Target, protein-L-isoaspartate O-methyltransferase: MADFAALRRLMLESQIKTNKVTDGRVHEALLAVPREEFVPEALKPVAYVDEDLSIGGGRYLVEPRVFARMLQEAAIRSTDKVLDLGAGAGYTSAVLGHIAGQVVALEADAGLADKAKAAVAGLGLGNVTVVVGDLTKGHAAAGPYDVILLEASVPEVPAALFAQLAEGGRLIAVLRDGPIGVATLYTKVGGVVGNRPLFDAATPALPGFARPAAFVF

Starting minibinder, 66 residues: DDDDEDEAEAFQKLRQLADKLKYARDNGLDEEYYEYMKEFVKQVYKLFGPKPSEEYEEFFREFGLD

Predicted starting complex, target first:
């Protein structure tokens, strides 16, 4: 049996730190969360390889380098309320639970949401709340949010998510409407949402965000 | 045909990597294990394309890596 704690540290040292992730709080959160517990049993041997990992139902854990860089760019504070959009089995929410003040984990698949609930409870993360709902609508009832994190590629960010950002809030997502995705940071200042491209990223699409086909007669 | 030969070479490379993985695991060589597993994943993707998660259980059991 592989030593998962050793593999977790190797992920941090050889893939995360070497890819411009310098935030010590991100490092500590990655070490605190056993990524192997968030993947199917068959995938535990590859849990710490820098790849997108299937968790079933067309859903994935994002490769660690992309995930860690997105966390750092969101500039999450210990007082922030974060919406983790598309929480899956709860890995990202568990990492966020070690950094943010509160985490709302939104997941559309009830089965994945149940797994996420069990995982965060097992880790003692009382600041993480799992909610089942439509990802494109966010979760306004617990808003506004200081950070909204989209855990996969989308062709565009729905306006409803920007409406749920607090003043000074940040939303980070991978925008992909073709072969190349771009991790992009959105910031709300004075009620206006601006954006800044960060880095290229190839992440799986988030189901339910496809643009409608144009109607032509 | 040519596709059959390419697949045979890829499977042979997976077997060689699996032998290295087992050696590293059995001897506590965590850094080598990590590097060989990265290469193993790359070879699986060559055979089955991106996101071949369904194949890992069968490969790990077949090669004694579970």
């Amino acid at each position: 049996m592989a030593d998962f704690a050793a593999l977790r540290r190797l992920m941090l040292e050889s893939q995360i730190k070497t890819n411009k992730v310098t935030d010590g709080r991100v490092h500590e959160a990655l070490l605190a969360v056993p990524r192997e517990e968030f993947v199917p049993e068959a995938l535990k041997p590859v849990a710490y390889v820098d790849e997108d990992l299937s968790i079933g139902g067309g859903r994935y854990l994002v490769e660690p380098r992309v995930f860690a860089r997105m966390l750092q760019e969101a500039a999450i504070r210990s007082t922030d309320k974060v919406l983790d959009l598309g929480a899956g089995a709860g890995y990202t929410s568990a990492v966020l639970g070690h950094i943010a003040g509160q985490v709302v984990a939104l997941e559309a698949d009830a089965g994945l949401a149940d797994k996420a609930k069990a995982a965060v409870a097992g880790l003692g993360l009382g600041n993480v709340t799992v909610v089942v709902g439509d990802l494109t609508k966010g979760h306004a009832a617990a808003g506004p949010y200081d950070v909204i994190l989209l855990e996969a590629s989308v062709p565009e960010v729905p306006a409803a998510l920007f409406a749920q950002l607090a003043e000074g809030g940040r939303l980070i997502a991978v925008l992909r409407d073709g072969p190349i995705g771009v991790a992009t940071l959105y910031t709300k200042v004075g009620g206006v949402v601006g954006n800044r491209p960060l880095f290229d990223a190839a992440t799986p699409a988030l189901p339910g965000f496809a643009r409608p086909a144009a109607f032509v007669f | 045909d040519d596709d059959d030969e390419d697949e045979a070479e890829a499977f042979q490379k997976l077997r060689q990597l699996a032998d290295k993985l087992k050696y590293a695991r059995d001897n506590g060589l965590d850094e080598e294990y990590y590097e060989y597993m990265k290469e193993f994943v790359k070879q699986v993707y060559k055979l089955f394309g991106p996101k071949p998660s369904e194949e890992y259980e069968e490969f790990f059991r077949e090669f004694g890596l579970d």

The binder's second helix lay against a largely nonpolar target surface including Leu7, Leu10, Val46, Tyr48 and Val49, bordered by acidic residues. Its third helix met target Ala42 and Leu43. All structures and outcomes here were computed, and no affinity was measured. Each mutant was compared with the template, the best design up to that point.

The first mutant had lysine in place of Glu35, asparagine in place of Lys38, histidine in place of Pro50 and alanine in place of Ser53. Predicted affinity rose sharply, and it became the template. Binder Asn38 kept the contact with target Val49 and added a hydrogen bond to the target's Asp50 backbone. Binder Ala53 lost serine's bond to the backbone of target Ser54, but binder Pro52 formed a backbone bond there. Either new bond may have helped.

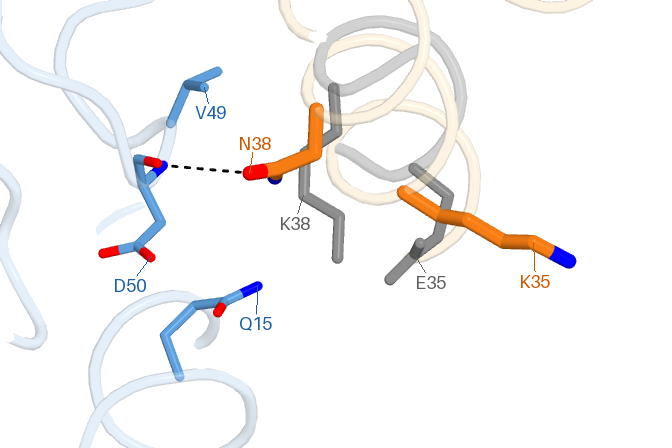
Asparagine in place of Lys38 and lysine in place of Glu35 (old side chains gray, new orange), with target Gln15, Val49 and Asp50 (blue). Each close-up shows one of several predicted models, with close polar atoms joined by dashes; some don't hold up in repeat predictions, and the text doesn't count them.

Threonine in place of Arg25, glycine in place of Glu31, phenylalanine in place of Met37 and asparagine in place of Asp66 were strongly disfavored by the calculation. No reliable pose emerged. Flexible Met37 had fitted against target Val46 and Val49, where a rigid ring may fit poorly, and glycine may have loosened the second helix.

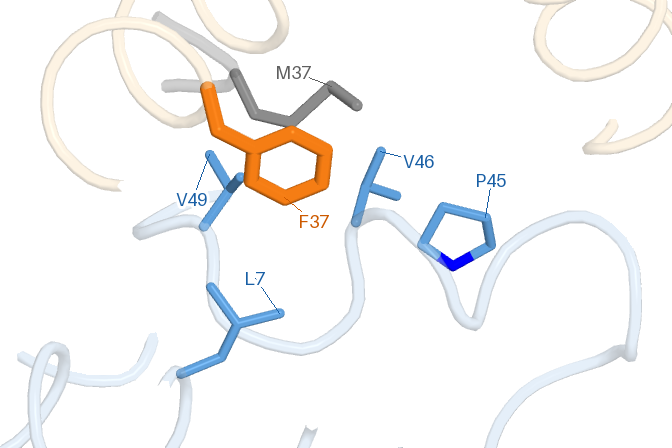
Phenylalanine in place of Met37, with target Pro45, Val46 and Val49.

With alanine in place of Arg25, tryptophan in place of Tyr33, arginine in place of Tyr45 and serine in place of Pro52, predicted binding was improved, and all were carried forward. Tyr45 had made no lasting contact, whereas Arg45 formed salt bridges with target Glu51 and Asp52, a plausible source of the gain. Binder Trp33 met target Leu7 rather than Ala2. In the binder's loop, Ser52 lost most of proline's contacts, while His50 gained a hydrogen bond to target Asp52.

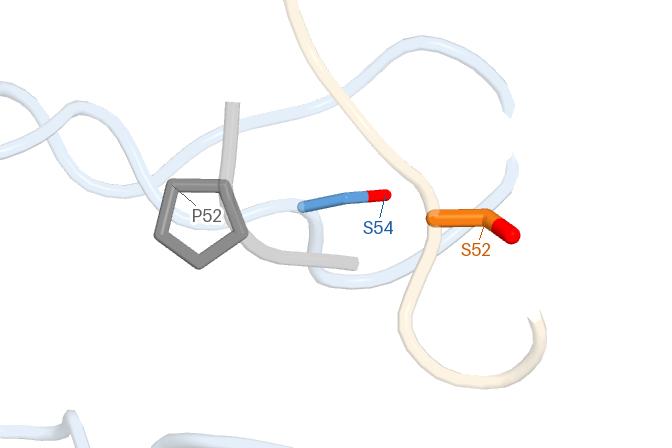
Serine in place of Pro52 near target Ser54, with the old binder overlaid on the new pose.

Methionine in place of Phe11, leucine in place of Lys51 and leucine in place of Phe59 were predicted to boost binding, giving a new template. Binder position 51 only grazed target Ser54 before and after, and the others made no lasting contact, so the contacts did not explain the gain.

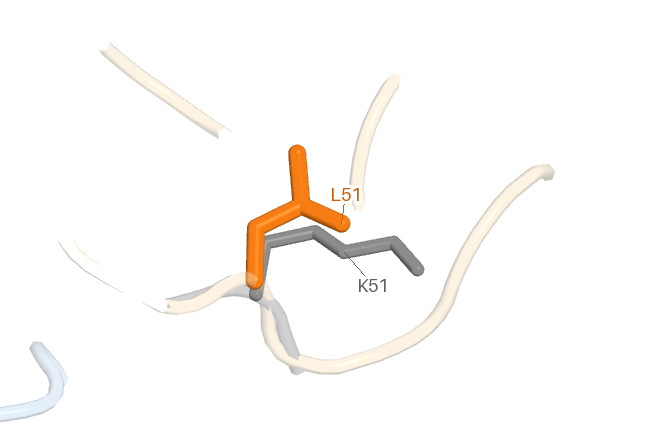
Leucine in place of Lys51, with no target residue close enough to draw.

Glutamine in place of Tyr34, threonine in place of Arg45, asparagine in place of His50 and tryptophan in place of Leu51 greatly reduced predicted binding. Glutamine preserved tyrosine's hydrogen bond to the backbone of target Tyr48 but lost target Leu10, Met11 and Gln15. The Arg45 salt bridges and the His50 hydrogen bond also disappeared, so both packing and polar losses probably contributed.

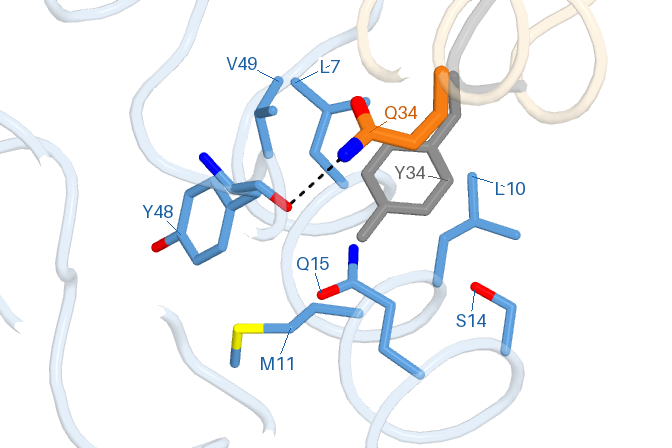
Glutamine in place of Tyr34, with target Leu7, Leu10, Met11 and Tyr48.

Another mutant carried leucine in place of Ala25, tyrosine in place of Trp33 and phenylalanine in place of both Met37 and Glu57. Predicted affinity fell steeply, although Leu25 gained contact with target Met1 and Ala2. Binder Phe37 touched target Pro45 and Val46 but not Val49, suggesting that the ring could not sit as methionine had.

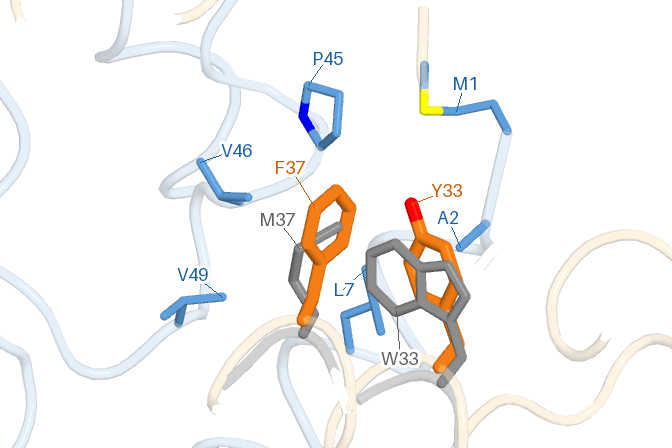
Tyrosine in place of Trp33 and phenylalanine in place of Met37, with target Leu7, Pro45, Val46 and Val49.

Glutamate in place of Asp30, phenylalanine in place of Trp33 and aspartate in place of Tyr34 were predicted to be very harmful. Of tyrosine's partners, Asp34 retained only target Leu10, a poor match for a charged group. Binder Arg45 also lost its salt bridge to target Asp52.

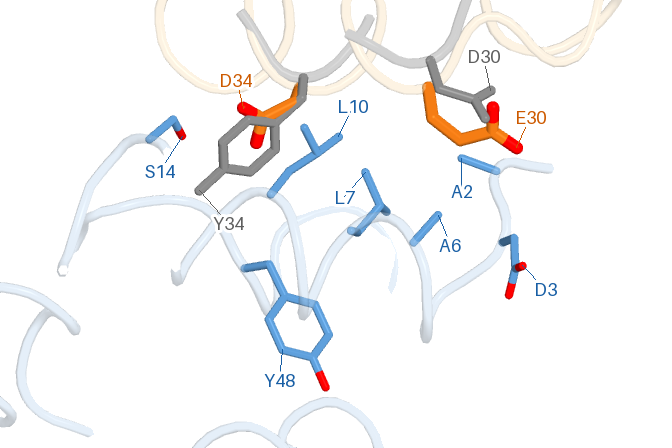
Aspartate in place of Tyr34 and glutamate in place of Asp30, with target Ala6, Leu10 and Tyr48.

Threonine in place of Gln43, glutamate in place of Arg61 and asparagine in place of Asp66 left predicted binding essentially unchanged. None of these positions steadily touched the target before or after, and the template was kept.

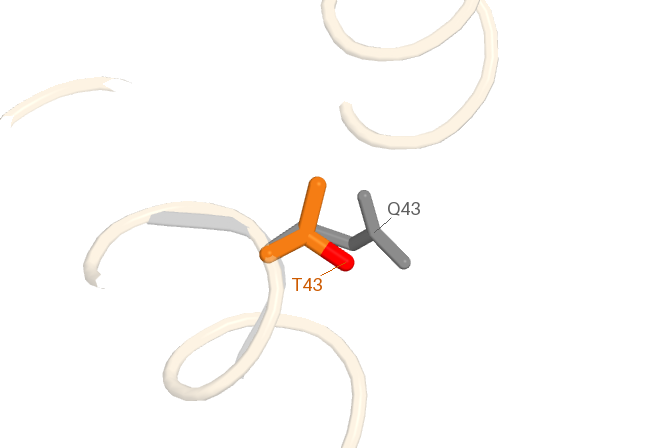
Threonine in place of Gln43, with no target residue close enough to draw.

Threonine in place of Asp6, arginine in place of Ala25, lysine in place of Asn38 and tyrosine in place of His50 were predicted to diminish binding. Tyrosine kept histidine's contacts. The likelier causes were the lost bond from position 38 to the target's Asp50 backbone and the lost bridge from binder Arg45 to target Asp52.

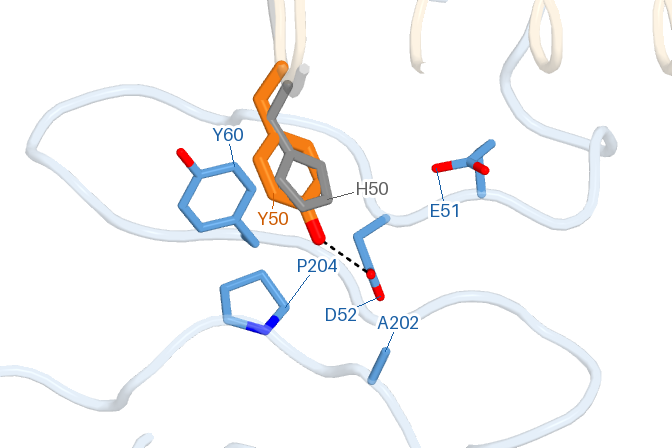
Tyrosine in place of His50, with target Asp52, Tyr60 and Pro204.

With tryptophan in place of Tyr34, arginine in place of Ala53, aspartate in place of Glu57 and leucine in place of Phe60, predicted affinity fell sharply. The binder adopted a different pose, with Trp34 against target Arg176 and Pro212, and its Arg53 paired with target Asp177. The larger side chains may not have fitted the original site.

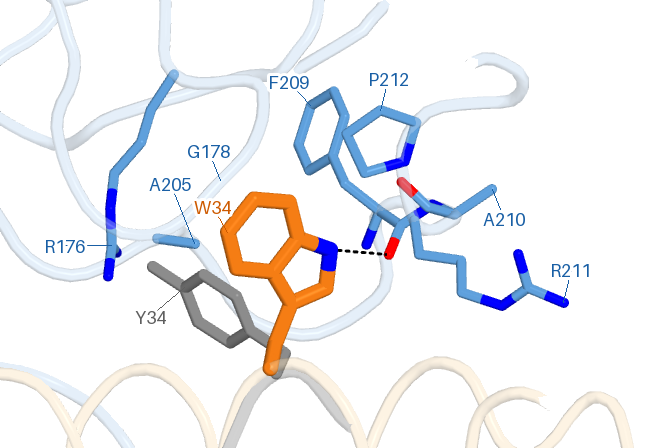
Tryptophan in place of Tyr34 near target Arg176, Arg211 and Pro212, with the old binder overlaid on the new pose.

Phenylalanine in place of Trp33, serine in place of Tyr34 and histidine in place of Glu57 were disfavored by the calculation. Small Ser34 only brushed target Leu7 and Leu10 and made no bond to target Tyr48, probably leaving tyrosine's patch underfilled. Binder Arg45 again lost target Asp52.

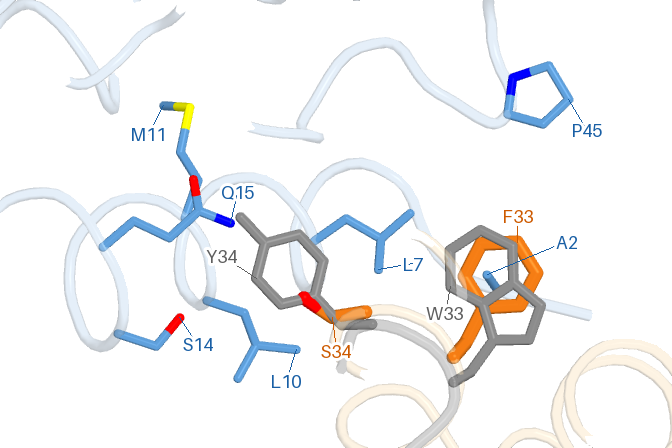
Serine in place of Tyr34 and phenylalanine in place of Trp33, with target Ala2, Leu7 and Leu10.

Isoleucine in place of Glu31, leucine in place of Tyr34, threonine in place of Met37 and tryptophan in place of Phe60 were predicted to diminish binding greatly. Leu34 reached target Leu10 and Tyr48 but lacked a hydrogen-bonding group, and the shorter Thr37 of the binder scarcely reached target Val49. New bonds from the binder's tryptophans to the target backbone apparently did not compensate.

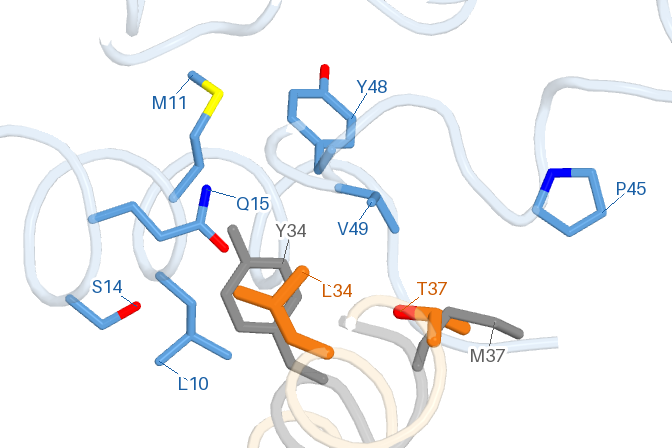
Leucine in place of Tyr34 and threonine in place of Met37, with target Leu10, Tyr48 and Val49.

Proline in place of Ala8, alanine in place of Val41, tyrosine in place of His50 and lysine in place of Glu57 were predicted to be harmless, but were not carried forward. Tyr50 again reproduced histidine's contacts, and Lys57 still touched target Ala42 despite the reversed charge. Binder Ala41 lost target Val46 and Glu51 but kept Val49.

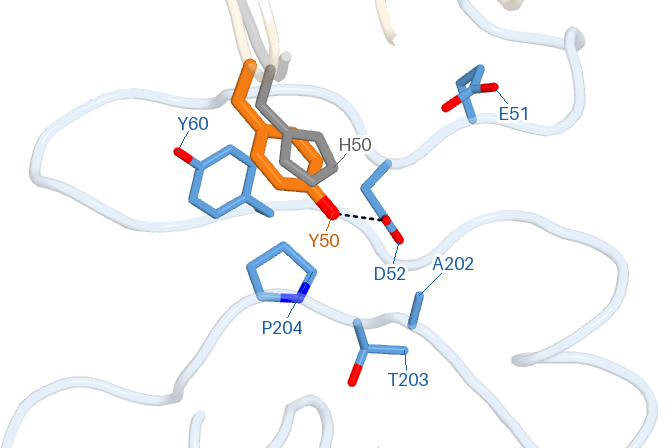
Tyrosine in place of His50, with target Glu51, Asp52, Tyr60 and Pro204.

Proline in place of Tyr34, phenylalanine in place of Met37 and histidine in place of Arg45 were strongly disfavored by the calculation. The binder could not be placed reliably. Proline probably distorted the second helix, and mostly neutral histidine would be a poor substitute for arginine beside the target's acids.

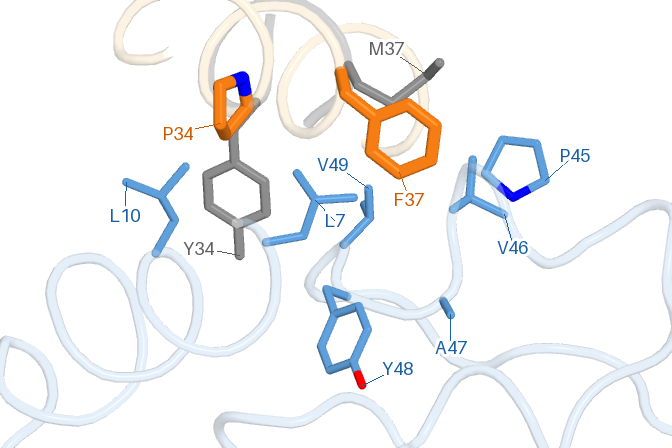
Proline in place of Tyr34 and phenylalanine in place of Met37, overlaid on the template's pose, with target Leu10, Tyr48 and Val49.

With glycine in place of Met37, glutamate in place of Arg45, glutamine in place of Glu57 and leucine in place of Phe60, predicted binding was greatly reduced. The pose was uncertain. Glycine removed a nonpolar side chain, and Glu45 would be expected to repel target Glu51 and Asp52.

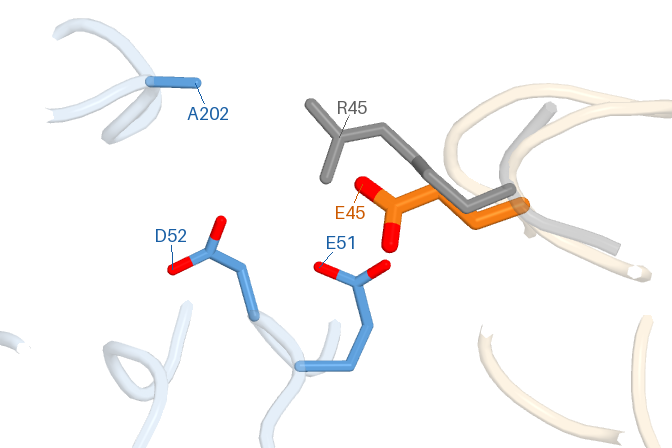
Glutamate in place of Arg45, overlaid on the template's pose, with target Glu51 and Asp52.

Asparagine in place of Tyr34, threonine in place of Val41, glycine in place of Ala53 and glutamine in place of Phe60 were predicted to be severely harmful. No dependable complex was modelled. Each replacement reduced nonpolar surface, probably weakening contact with target Leu10, Leu43 and Val46.

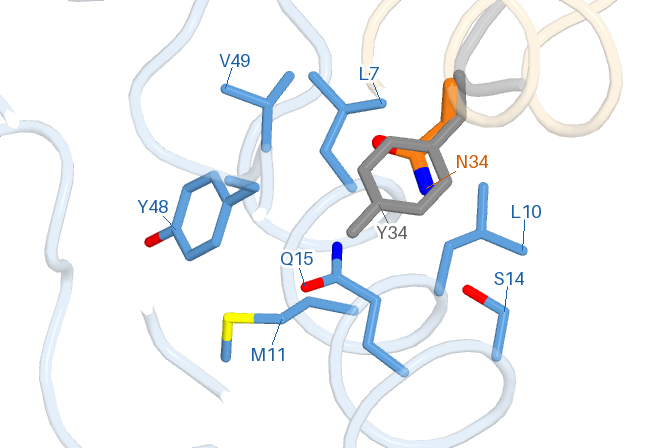
Asparagine in place of Tyr34, with target Leu10, Met11, Gln15 and Tyr48.

Glycine in place of Asp30, proline in place of Tyr56 and serine in place of Glu57 made predicted affinity fall steeply. Gly30 lost target Ala2, binder Ser57 only grazed target Ala42, and binder Ala53 lost target Leu43. Proline still touched that leucine but may have disturbed the third helix.

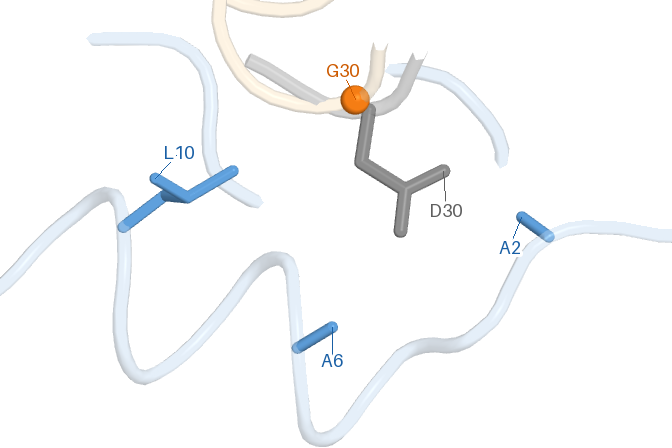
Glycine in place of Asp30, with target Ala2, Ala6 and Leu10.

Isoleucine in place of Asp30, with phenylalanine in place of both Met37 and Ala53, was heavily disfavored by the calculation. No trustworthy pose resulted. Ala53 had nestled against target Pro40 and Leu43, where a ring may have lacked room. Every mutant containing Phe37 fared far worse, although none tested it alone.

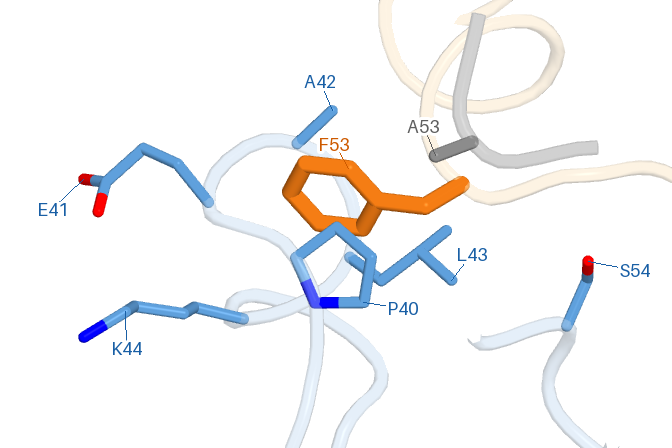
Phenylalanine in place of Ala53, overlaid on the template's pose, with target Pro40, Leu43 and Ser54.

The best design overall was the fourth mutant, with predicted binding greatly improved over the start: DDDDEDEAEAMQKLRQLADKLKYAADNGLDEEWYKYMNEFVKQVRKLFGHLSAEEYEELFREFGLD

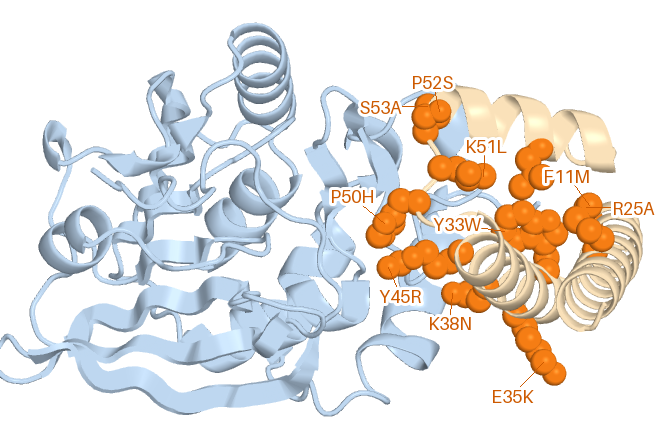
The final complex, with the target pale blue, the binder pale orange and side chains that differ from the start as orange spheres.

Because replacements always came in groups, individual preferences remained inferences. The predictions favored a nonpolar face on the binder's second helix: tryptophan at 33 against target Leu7, flexible methionine at 37 against target Val46 and Val49, and tyrosine at 34 covering target Leu10 and Met11 while bonding to the target's Tyr48 backbone. Along the target's acidic Asp50 to Asp52 stretch, they favored asparagine at 38 for a backbone hydrogen bond, arginine at 45 for salt bridges, and a hydrogen-bonding ring, histidine or tyrosine, at 50. On the third helix they favored small Ala53 with aromatic Tyr56 and Phe60, while position 57 tolerated either charge. They disfavored mutants that replaced Tyr34, put a ring or a short side chain at 37, removed the positive charge at 45, added bulk at 53 or introduced proline into either contacting helix.